Sequence changes in a minibinder against a GNAT family acetyltransferase

The target was an N-acetylglutamate synthase-like GNAT family acetyltransferase from Hyphomicrobiales.

Target sequence: MESYALTLIESANDAAAYHEIRHHVLFGGSEEYIRNGPEEVKAENLSLLLKFEGTPIGTVRLDQKGDNKAIVRLVAIVSNLQRQGHGTALMDQVARLALSLGIKELLVNARPSASGFYLRLGYSPFTFEPDNYGGIQLRKMIS

Starting binder: MKEDLKPTKEDIKFVFKLIDKYVAKGDFKKLKEEVKKRFKGLDEKEYKEFVRRLYHKAFDLMTI

Predicted structure:
């Protein structure tokens, strides 16, 4: 039986896994990666670690915006596990957590090559932030 | 060193297109080569700080 858990960062081991996955997957191991940027230190922004059968495999940041809305940012799955359904499971876990927090709308600003993934999950076009950098803005109503 | 090493909207658009093109393929080396070529007028310390700001801004907009 497969099991996923999406948790807050509560231990040094979780923090290490969270940052290692982001550093490798999103920043390519770049020396320019920093752990505690301005957005990471905001209390309303939740840093989350996805575990599969106890092993950290992914990360996401859930940025709470008020009015029952949150933006999903910095979604990462470890490279050798990509395209195996884990991203879908992560987004399902995010939606479950968001609902438990009273969130009714999930927002993403996706790079164009990733927009199809979100469209298949039921997101649809919706502009929510100023963006002239080429992202595709999407929304899903959850309940 | 200049106090305001802030990427412009054009800088962010440039990198965002490279990220979209190369990151899904795992070609971070090509991404870094193109970024270094574009911003070669900065000294080493300025370059590192500028690229740090640039990558964090561009990746903050990304979702998988």
């Amino acid at each position: 039986m497969e099991s996923y858990a999406l948790t807050l960062i509560e231990s040094a081991n979780d923090a290490a896994a969270y940052h290692e996955i982001r550093h490798h997957v999103l920043f390519g191991g770049s020396e320019e990666y920093i752990r505690n940027g301005p957005e990471e230190v905001k209390a309303e922004n939740l840093s989350l670690l996805l575990k599969f059968e106890g092993t950290p495999i992914g990360t996401v940041r859930l940025d709470q915006k008020g009015d029952n809305k949150a933006i999903v940012r910095l979604v990462a799955i470890v490279s050798n596990l990509q395209r195996q359904g884990h991203g879908t499971a992560l987004m399902d876990q995010v939606a479950r957590l968001a609902l438990s927090l009273g969130i009714k709308e999930l927002l993403v600003n996706a790079r164009p090559s990733a927009s199809g993934f979100y469209l298949r999950l039921g997101y649809s076009p919706f502009t929510f932030e100023p963006d002239n950098y080429g992202g595709i803005q999407l929304r899903k109503m959850i309940s | 060193m200049k106090e305001d090493l802030k990427p412009t909207k054009e800088d962010i658009k440039f990198v965002f297109k490279l990220i979209d093109k190369y990151v899904a393929k795992g070609d971070f080396k090509k991404l870094k080569e193109e970024v270094k070529k574009r911003f070669k007028g900065l000294d080493e310390k300025e370059y590192k700080e500028f690229v740090r700001r640039l990558y964090h801004k561009a990746f903050d907009l990304m979702t998988i």

All structures and effects came from comparing computer predictions, and none was measured.

In round 1, the binder changes p.Phe28Asp, p.Lys32Glu and p.Ile64Val diminished predicted affinity versus the starting sequence, which remained the working design. They made helix 2 more acidic and shortened the C-terminal side chain. Neither design could be placed reliably on the target, so contacts offered no explanation.

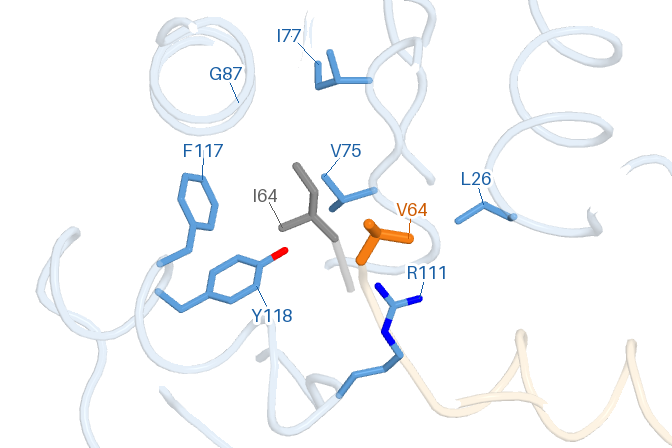
Binder p.Ile64Val with target Leu26 and Arg111; the old side chain is gray, the new one orange and target residues blue. Here and below, any dashes link polar atoms that lie close in one sampled model; the text counts only contacts that most of the models share.

In round 2, p.Tyr55Ser and p.Asp60Ser likely lost to the working design on predicted binding. Helix 3 gave up a ring and a charge, and the binding mode stayed unresolved.

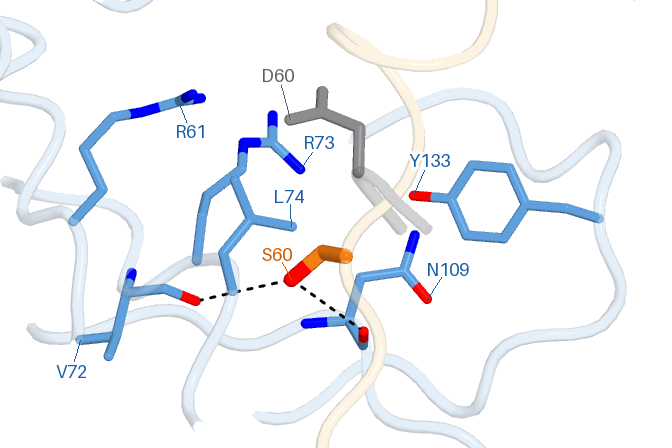
Binder p.Asp60Ser with target Arg61 and Arg73.

In round 3, modelled binding after p.Ile12Trp, p.Ile19Lys and p.Asp20Glu moved downward. These helix 1 changes gave no dependable complex from which to read a cause.

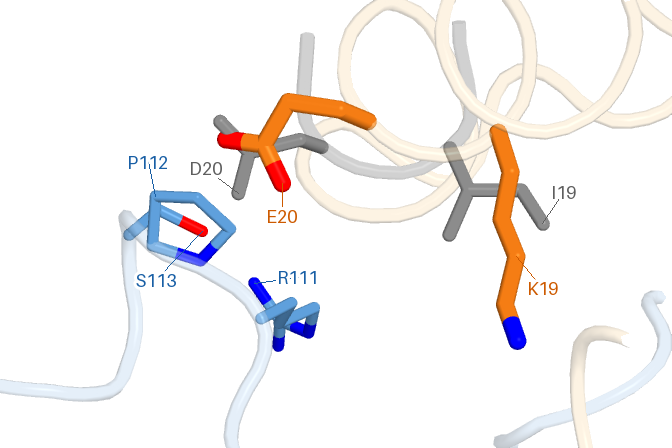
Binder p.Asp20Glu and p.Ile19Lys with target Arg111, Pro112 and Ser113.

Round 4 combined p.Val51Gln, p.His56Tyr and p.Phe59Ile in helix 3, and predicted affinity diminished. The binder's placement was again uncertain.

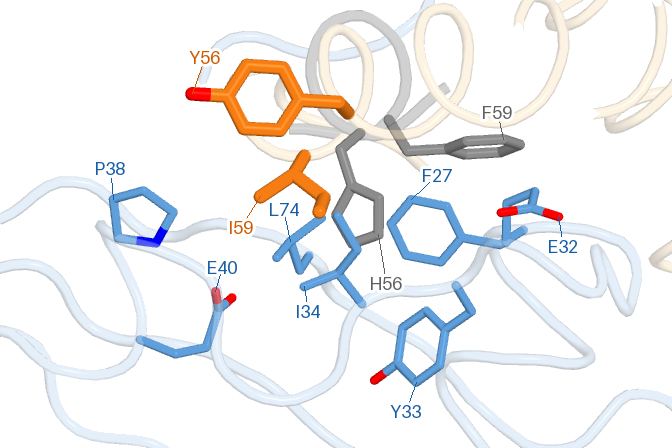
Binder p.His56Tyr and p.Phe59Ile with target Phe27, Ile34 and Leu74.

In round 5, p.His56Asn and p.Ile64Phe likely won on predicted binding by a wide margin, and a well-defined complex emerged. Asn56, in helix 3, lay against target Phe27 and Ile34 and hydrogen-bonded to the backbone of target Glu32 and Ile34. The terminal Phe64 rested on target Leu26 and Arg111, also bonding to the latter through its backbone. An amide suits exposed loop backbone, and a ring can cover leucine and arginine side chains, so either may have helped. Both entered the working design.

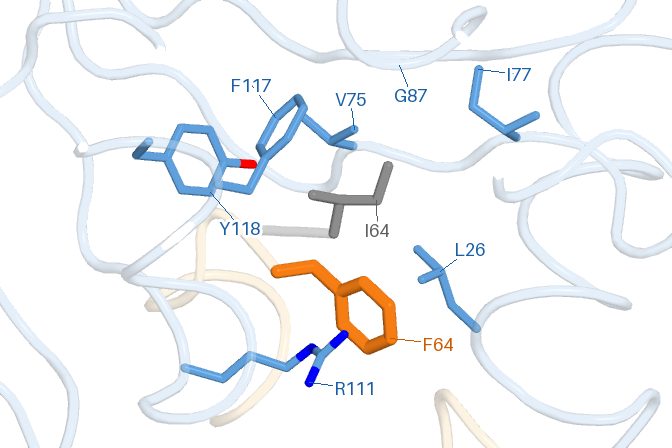
Binder p.Ile64Phe with target Leu26 and Arg111.

In round 6, modelled binding after p.Asp20Asn and p.Lys48Ala moved sharply downward. In helix 1, Asn20 kept the aspartate's hydrogen bonds to target Ser113 but lost its salt bridge to target Arg111. In helix 3, Ala48 gave up a marginal contact with target Glu31. The missing salt bridge was a plausible cause, although binder Phe16, Val23 and Tyr55 also lost packing.

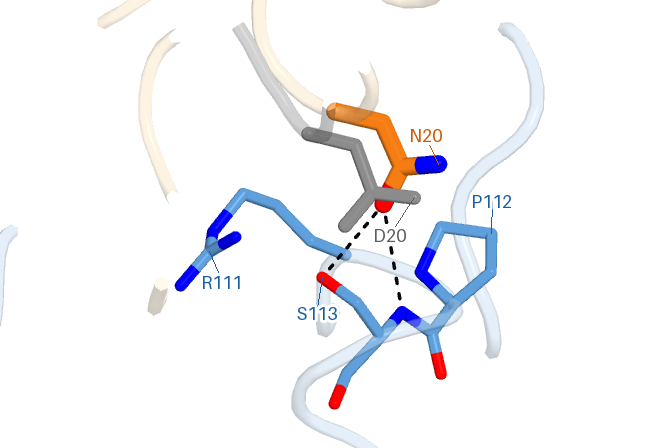
Binder p.Asp20Asn with target Arg111 and Ser113.

Round 7 paired p.Ile12Ala with p.Thr63Ser, and predicted affinity diminished greatly, leaving no reliable complex. Ile12 in helix 1 had touched target Tyr133, while Thr63 in the C-terminal tail had fitted against target Val72, Val108 and Tyr118. Both changes removed nonpolar surface that may have steadied the interface.

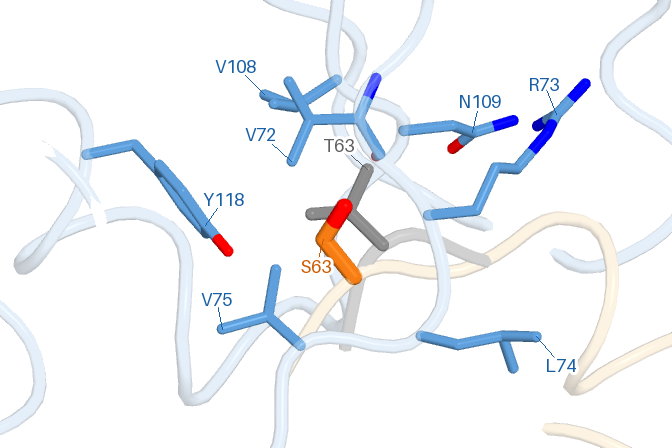
Binder p.Thr63Ser with target Val72, Val108 and Tyr118.

In round 8, p.Phe59Tyr, p.Leu61Ser and p.Thr63Ser likely beat the working design on predicted binding and were carried forward. Tyr59, in helix 3, preserved the ring's contacts with target Leu26, Phe27 and Leu74 and added a hydrogen bond to the Leu26 backbone, a possible source of the gain. Ser61, like the leucine, touched target Tyr133 and bonded through its backbone to target Arg73 and Asn109. Ser63 kept the hydrogen bonds to the backbone of target Val72, Leu74, Val75 and Asn109, though binder Asn56 lost its own backbone partners. The tolerance of Ser63 here suggested that p.Ile12Ala had been the liability in round 7.

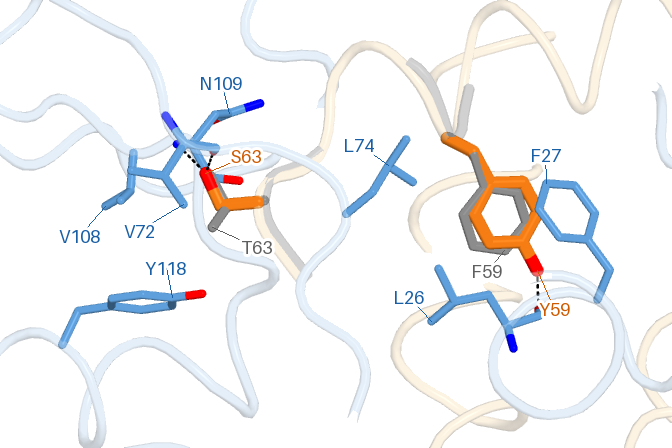
Binder p.Thr63Ser and p.Phe59Tyr with target Leu26, Phe27, Leu74 and Asn109.

In round 9, modelled binding after p.Tyr59Phe and p.Phe64Lys fell steeply, and the binder could no longer be placed with confidence. The changes removed the hydroxyl bonded to target Leu26 and put a positive charge where a ring had met target Arg111. Since Phe59 had supported a defined complex earlier, the lysine seemed the likelier cause.

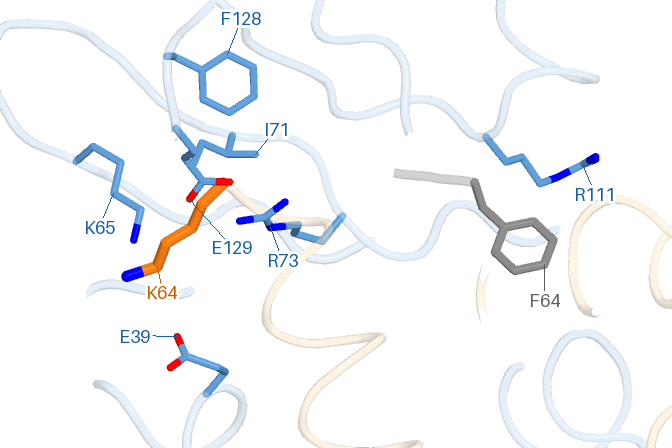
Binder p.Phe64Lys, overlaid on the earlier design's pose, with target Arg73 and Arg111.

Round 10 introduced p.Ser63Phe and p.Phe64Ile, and predicted affinity was much diminished. Phe63 lay against target Arg73 without the serine's hydrogen bonds, while Ile64 lost target Leu26 and only grazed Arg111. A ring at position 63 was probably too bulky for close backbone pairing.

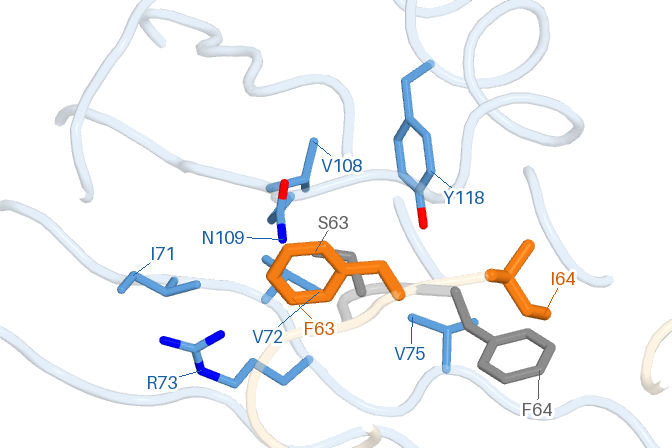
Binder p.Ser63Phe and p.Phe64Ile with target Val72, Arg73 and Asn109.

In round 11, p.Asp20Ile, p.Tyr55Arg and p.Tyr59Asp likely lost heavily on predicted binding, with no trustworthy pose. They removed the acid paired with target Arg111 and replaced the helix 3 rings on target Phe27 with charged groups, any of which could have been costly.

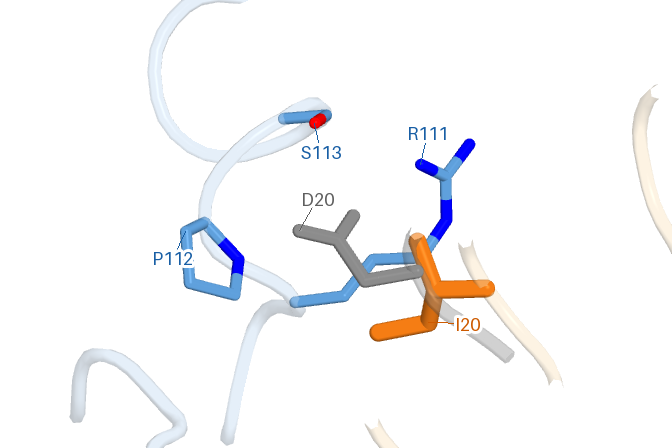
Binder p.Asp20Ile, overlaid on the earlier design's pose, with target Arg111 and Ser113.

In round 12, modelled binding after p.Val51Ser and p.Tyr55Phe moved upward, and both helix 3 changes joined the working design. Ser51 kept the valine's contact with target Glu32 and added a hydrogen bond to it, while the ring at position 55 shifted from target Phe27 to that same glutamate. Binder Lys32 gained a salt bridge to it, and binder Asn56 again bonded to its backbone. A better polar fit around this acidic loop may explain the pair's benefit.

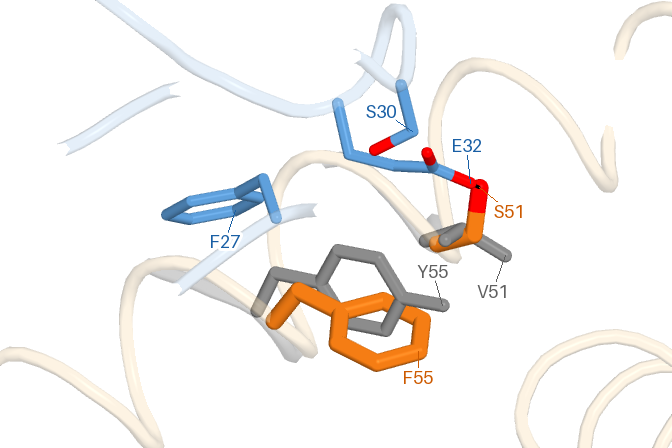
Binder p.Tyr55Phe and p.Val51Ser with target Phe27 and Glu32.

Round 13 tested p.Ser51Val and p.Tyr59Asp, and predicted affinity diminished greatly, with the complex unresolved. Val51 could not supply the serine's bond to target Glu32 but had been tolerated earlier. Suspicion therefore fell on Asp59, a charge facing the nonpolar target residues Leu26, Phe27 and Leu74.

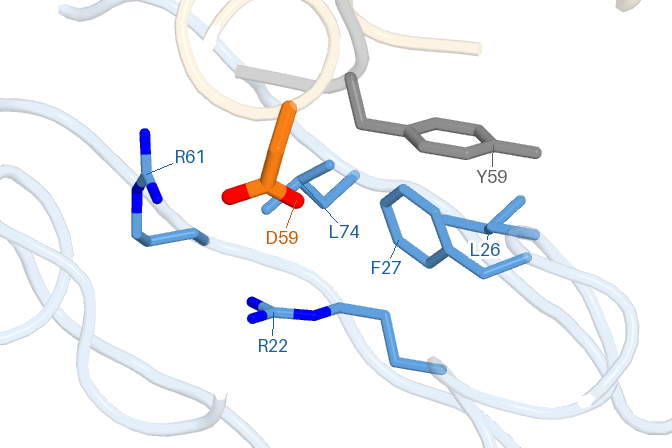
Binder p.Tyr59Asp with target Leu26, Phe27 and Leu74.

In round 14, p.Asn56Asp and p.Ser63Val likely lost by a wide margin on predicted binding. Asp56 left target Phe27, Glu32 and Ile34 and only brushed target Gly37 and Pro38, perhaps because a carboxylate cannot donate a hydrogen bond as an amide does. Val63 kept the backbone pairing and added nonpolar contacts, but lacked the hydroxyl that had bonded to target Val72 and Asn109.

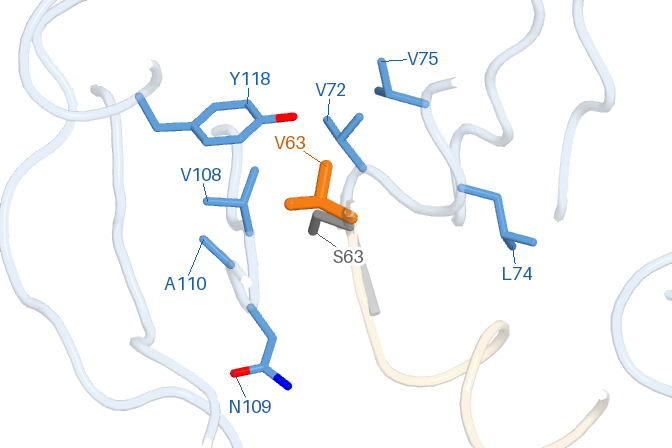
Binder p.Ser63Val with target Val72, Val108 and Asn109.

In round 15, modelled binding after p.Phe28Ser, p.Asn56Met and p.Tyr59Trp moved far downward. In helix 2, Ser28 retained target Gly28 but lost the ring's contacts with Leu26 and Phe27. Met56 touched only target Phe27, and binder Lys48 and Arg52 disengaged from target Glu31 and Glu32, respectively. Trp59 reproduced the tyrosine's contacts, so the other changes seemed more likely responsible.

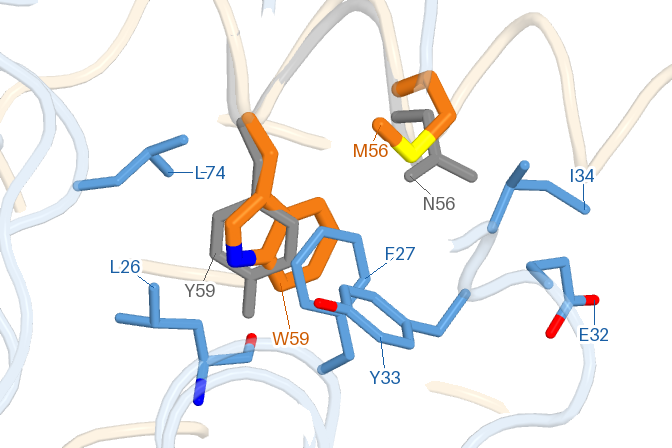
Binder p.Tyr59Trp and p.Asn56Met with target Leu26, Phe27 and Ile34.

Round 16 brought p.Val23Tyr and p.Met62Glu, and predicted affinity was greatly diminished, with no credible placement. Val23 in helix 1 had touched target Leu26, and Met62 in the tail had paired backbones with target Leu74. Crowding by the tyrosine or burial of the new charge were possible causes.

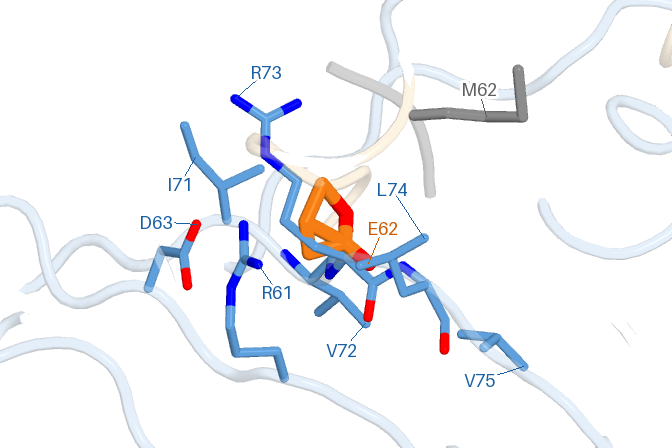
Binder p.Met62Glu, overlaid on the earlier design's pose, with target Arg73 and Leu74.

In round 17, p.Asp20Glu, p.Asn56Asp and p.Phe64Pro likely lost heavily on predicted binding. Glu20 preserved the polar links to target Arg111 and Ser113, but Asp56 again left the asparagine's site. Pro64 traded target Leu26 for Leu74, and binder Ser63 stopped pairing with target Leu74 and Val75, suggesting that proline distorted the tail.

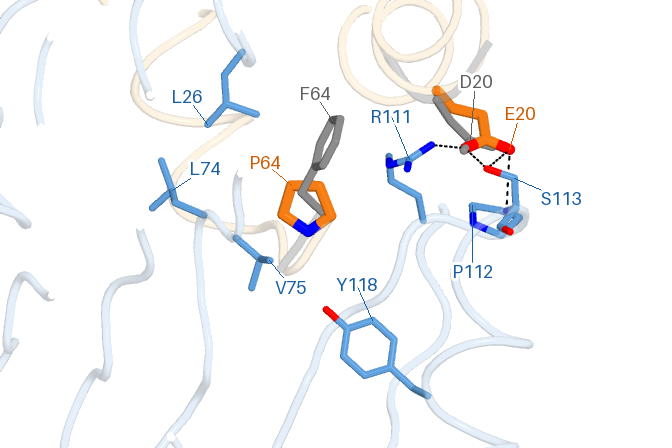
Binder p.Phe64Pro and p.Asp20Glu with target Leu74, Arg111 and Ser113.

In round 18, modelled binding after p.Lys13Ile, p.Asp60Tyr and p.Ser61Asp dropped sharply. Ile13 in helix 1 still touched target Tyr133. At the end of helix 3, Tyr60 gained a hydrogen bond to target Glu39 but forfeited the salt bridge to target Arg61, and Asp61 lost the backbone bond to target Arg73. These losses may have outweighed the new bond.

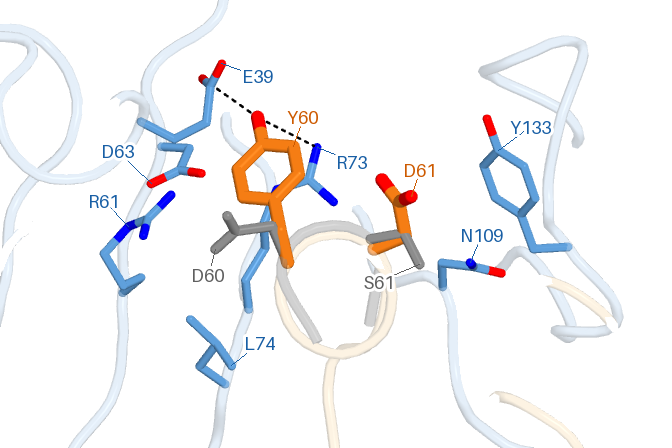
Binder p.Asp60Tyr and p.Ser61Asp with target Glu39, Arg61 and Arg73.

Round 19 combined p.Ile12Phe and p.Asn56Phe, and predicted affinity diminished. Phe12 maintained contact with target Tyr133, although binder Lys9 lost its packing there. Phe56 lay on target Ile34, Gly37 and Pro38, giving up Phe27 and the bond to the Glu32 backbone, which extra nonpolar surface apparently did not replace.

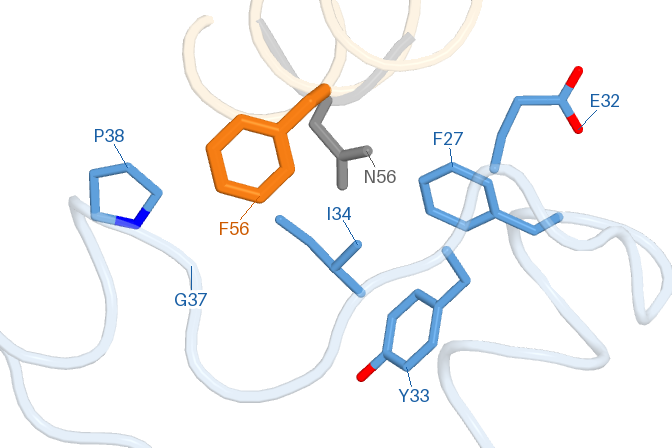
Binder p.Asn56Phe with target Phe27, Ile34 and Pro38.

The best design was that of round 12, with predicted binding far above the start. It carried p.Val51Ser, p.Tyr55Phe, p.His56Asn, p.Phe59Tyr, p.Leu61Ser, p.Thr63Ser and p.Ile64Phe.

Final binder: MKEDLKPTKEDIKFVFKLIDKYVAKGDFKKLKEEVKKRFKGLDEKEYKEFSRRLFNKAYDSMSF

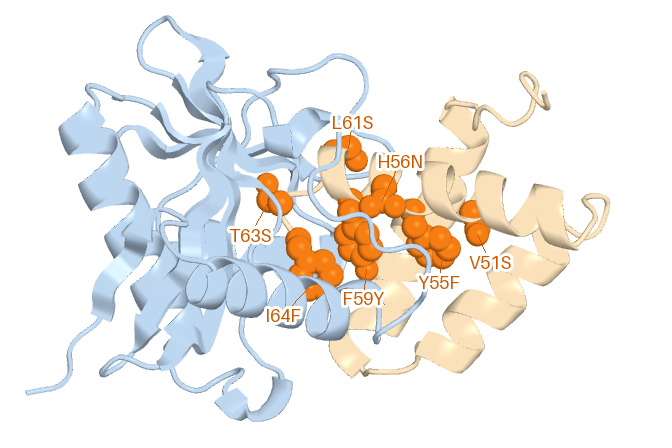
The final complex, with the target pale blue, the binder pale orange and side chains that differ from the start as orange spheres.

Because changes always came in groups, preferences at single positions remained inferences. The predictions favored a tail that paired backbones with target Leu74, Val75 and Asn109, with a small hydroxyl residue at binder position 63 and phenylalanine at 64. They favored covering the nonpolar patch around target Leu26 and Phe27 with binder Val23, Phe28 and an aromatic residue at 59, preferably tyrosine, and keeping a sizeable nonpolar residue at 12 against target Tyr133.

Among polar contacts, the predictions favored acids at binder positions 20 and 60, facing target Arg111 and Arg61, respectively. Around target Glu32, they favored the neutral hydrogen-bond donors Ser51 and Asn56 alongside Phe55 on the binder. They disfavored designs that removed those acids, introduced charge at 56, 59, 62 or 64, replaced Asn56 with a nonpolar residue, or put a ring at 63 or proline at 64.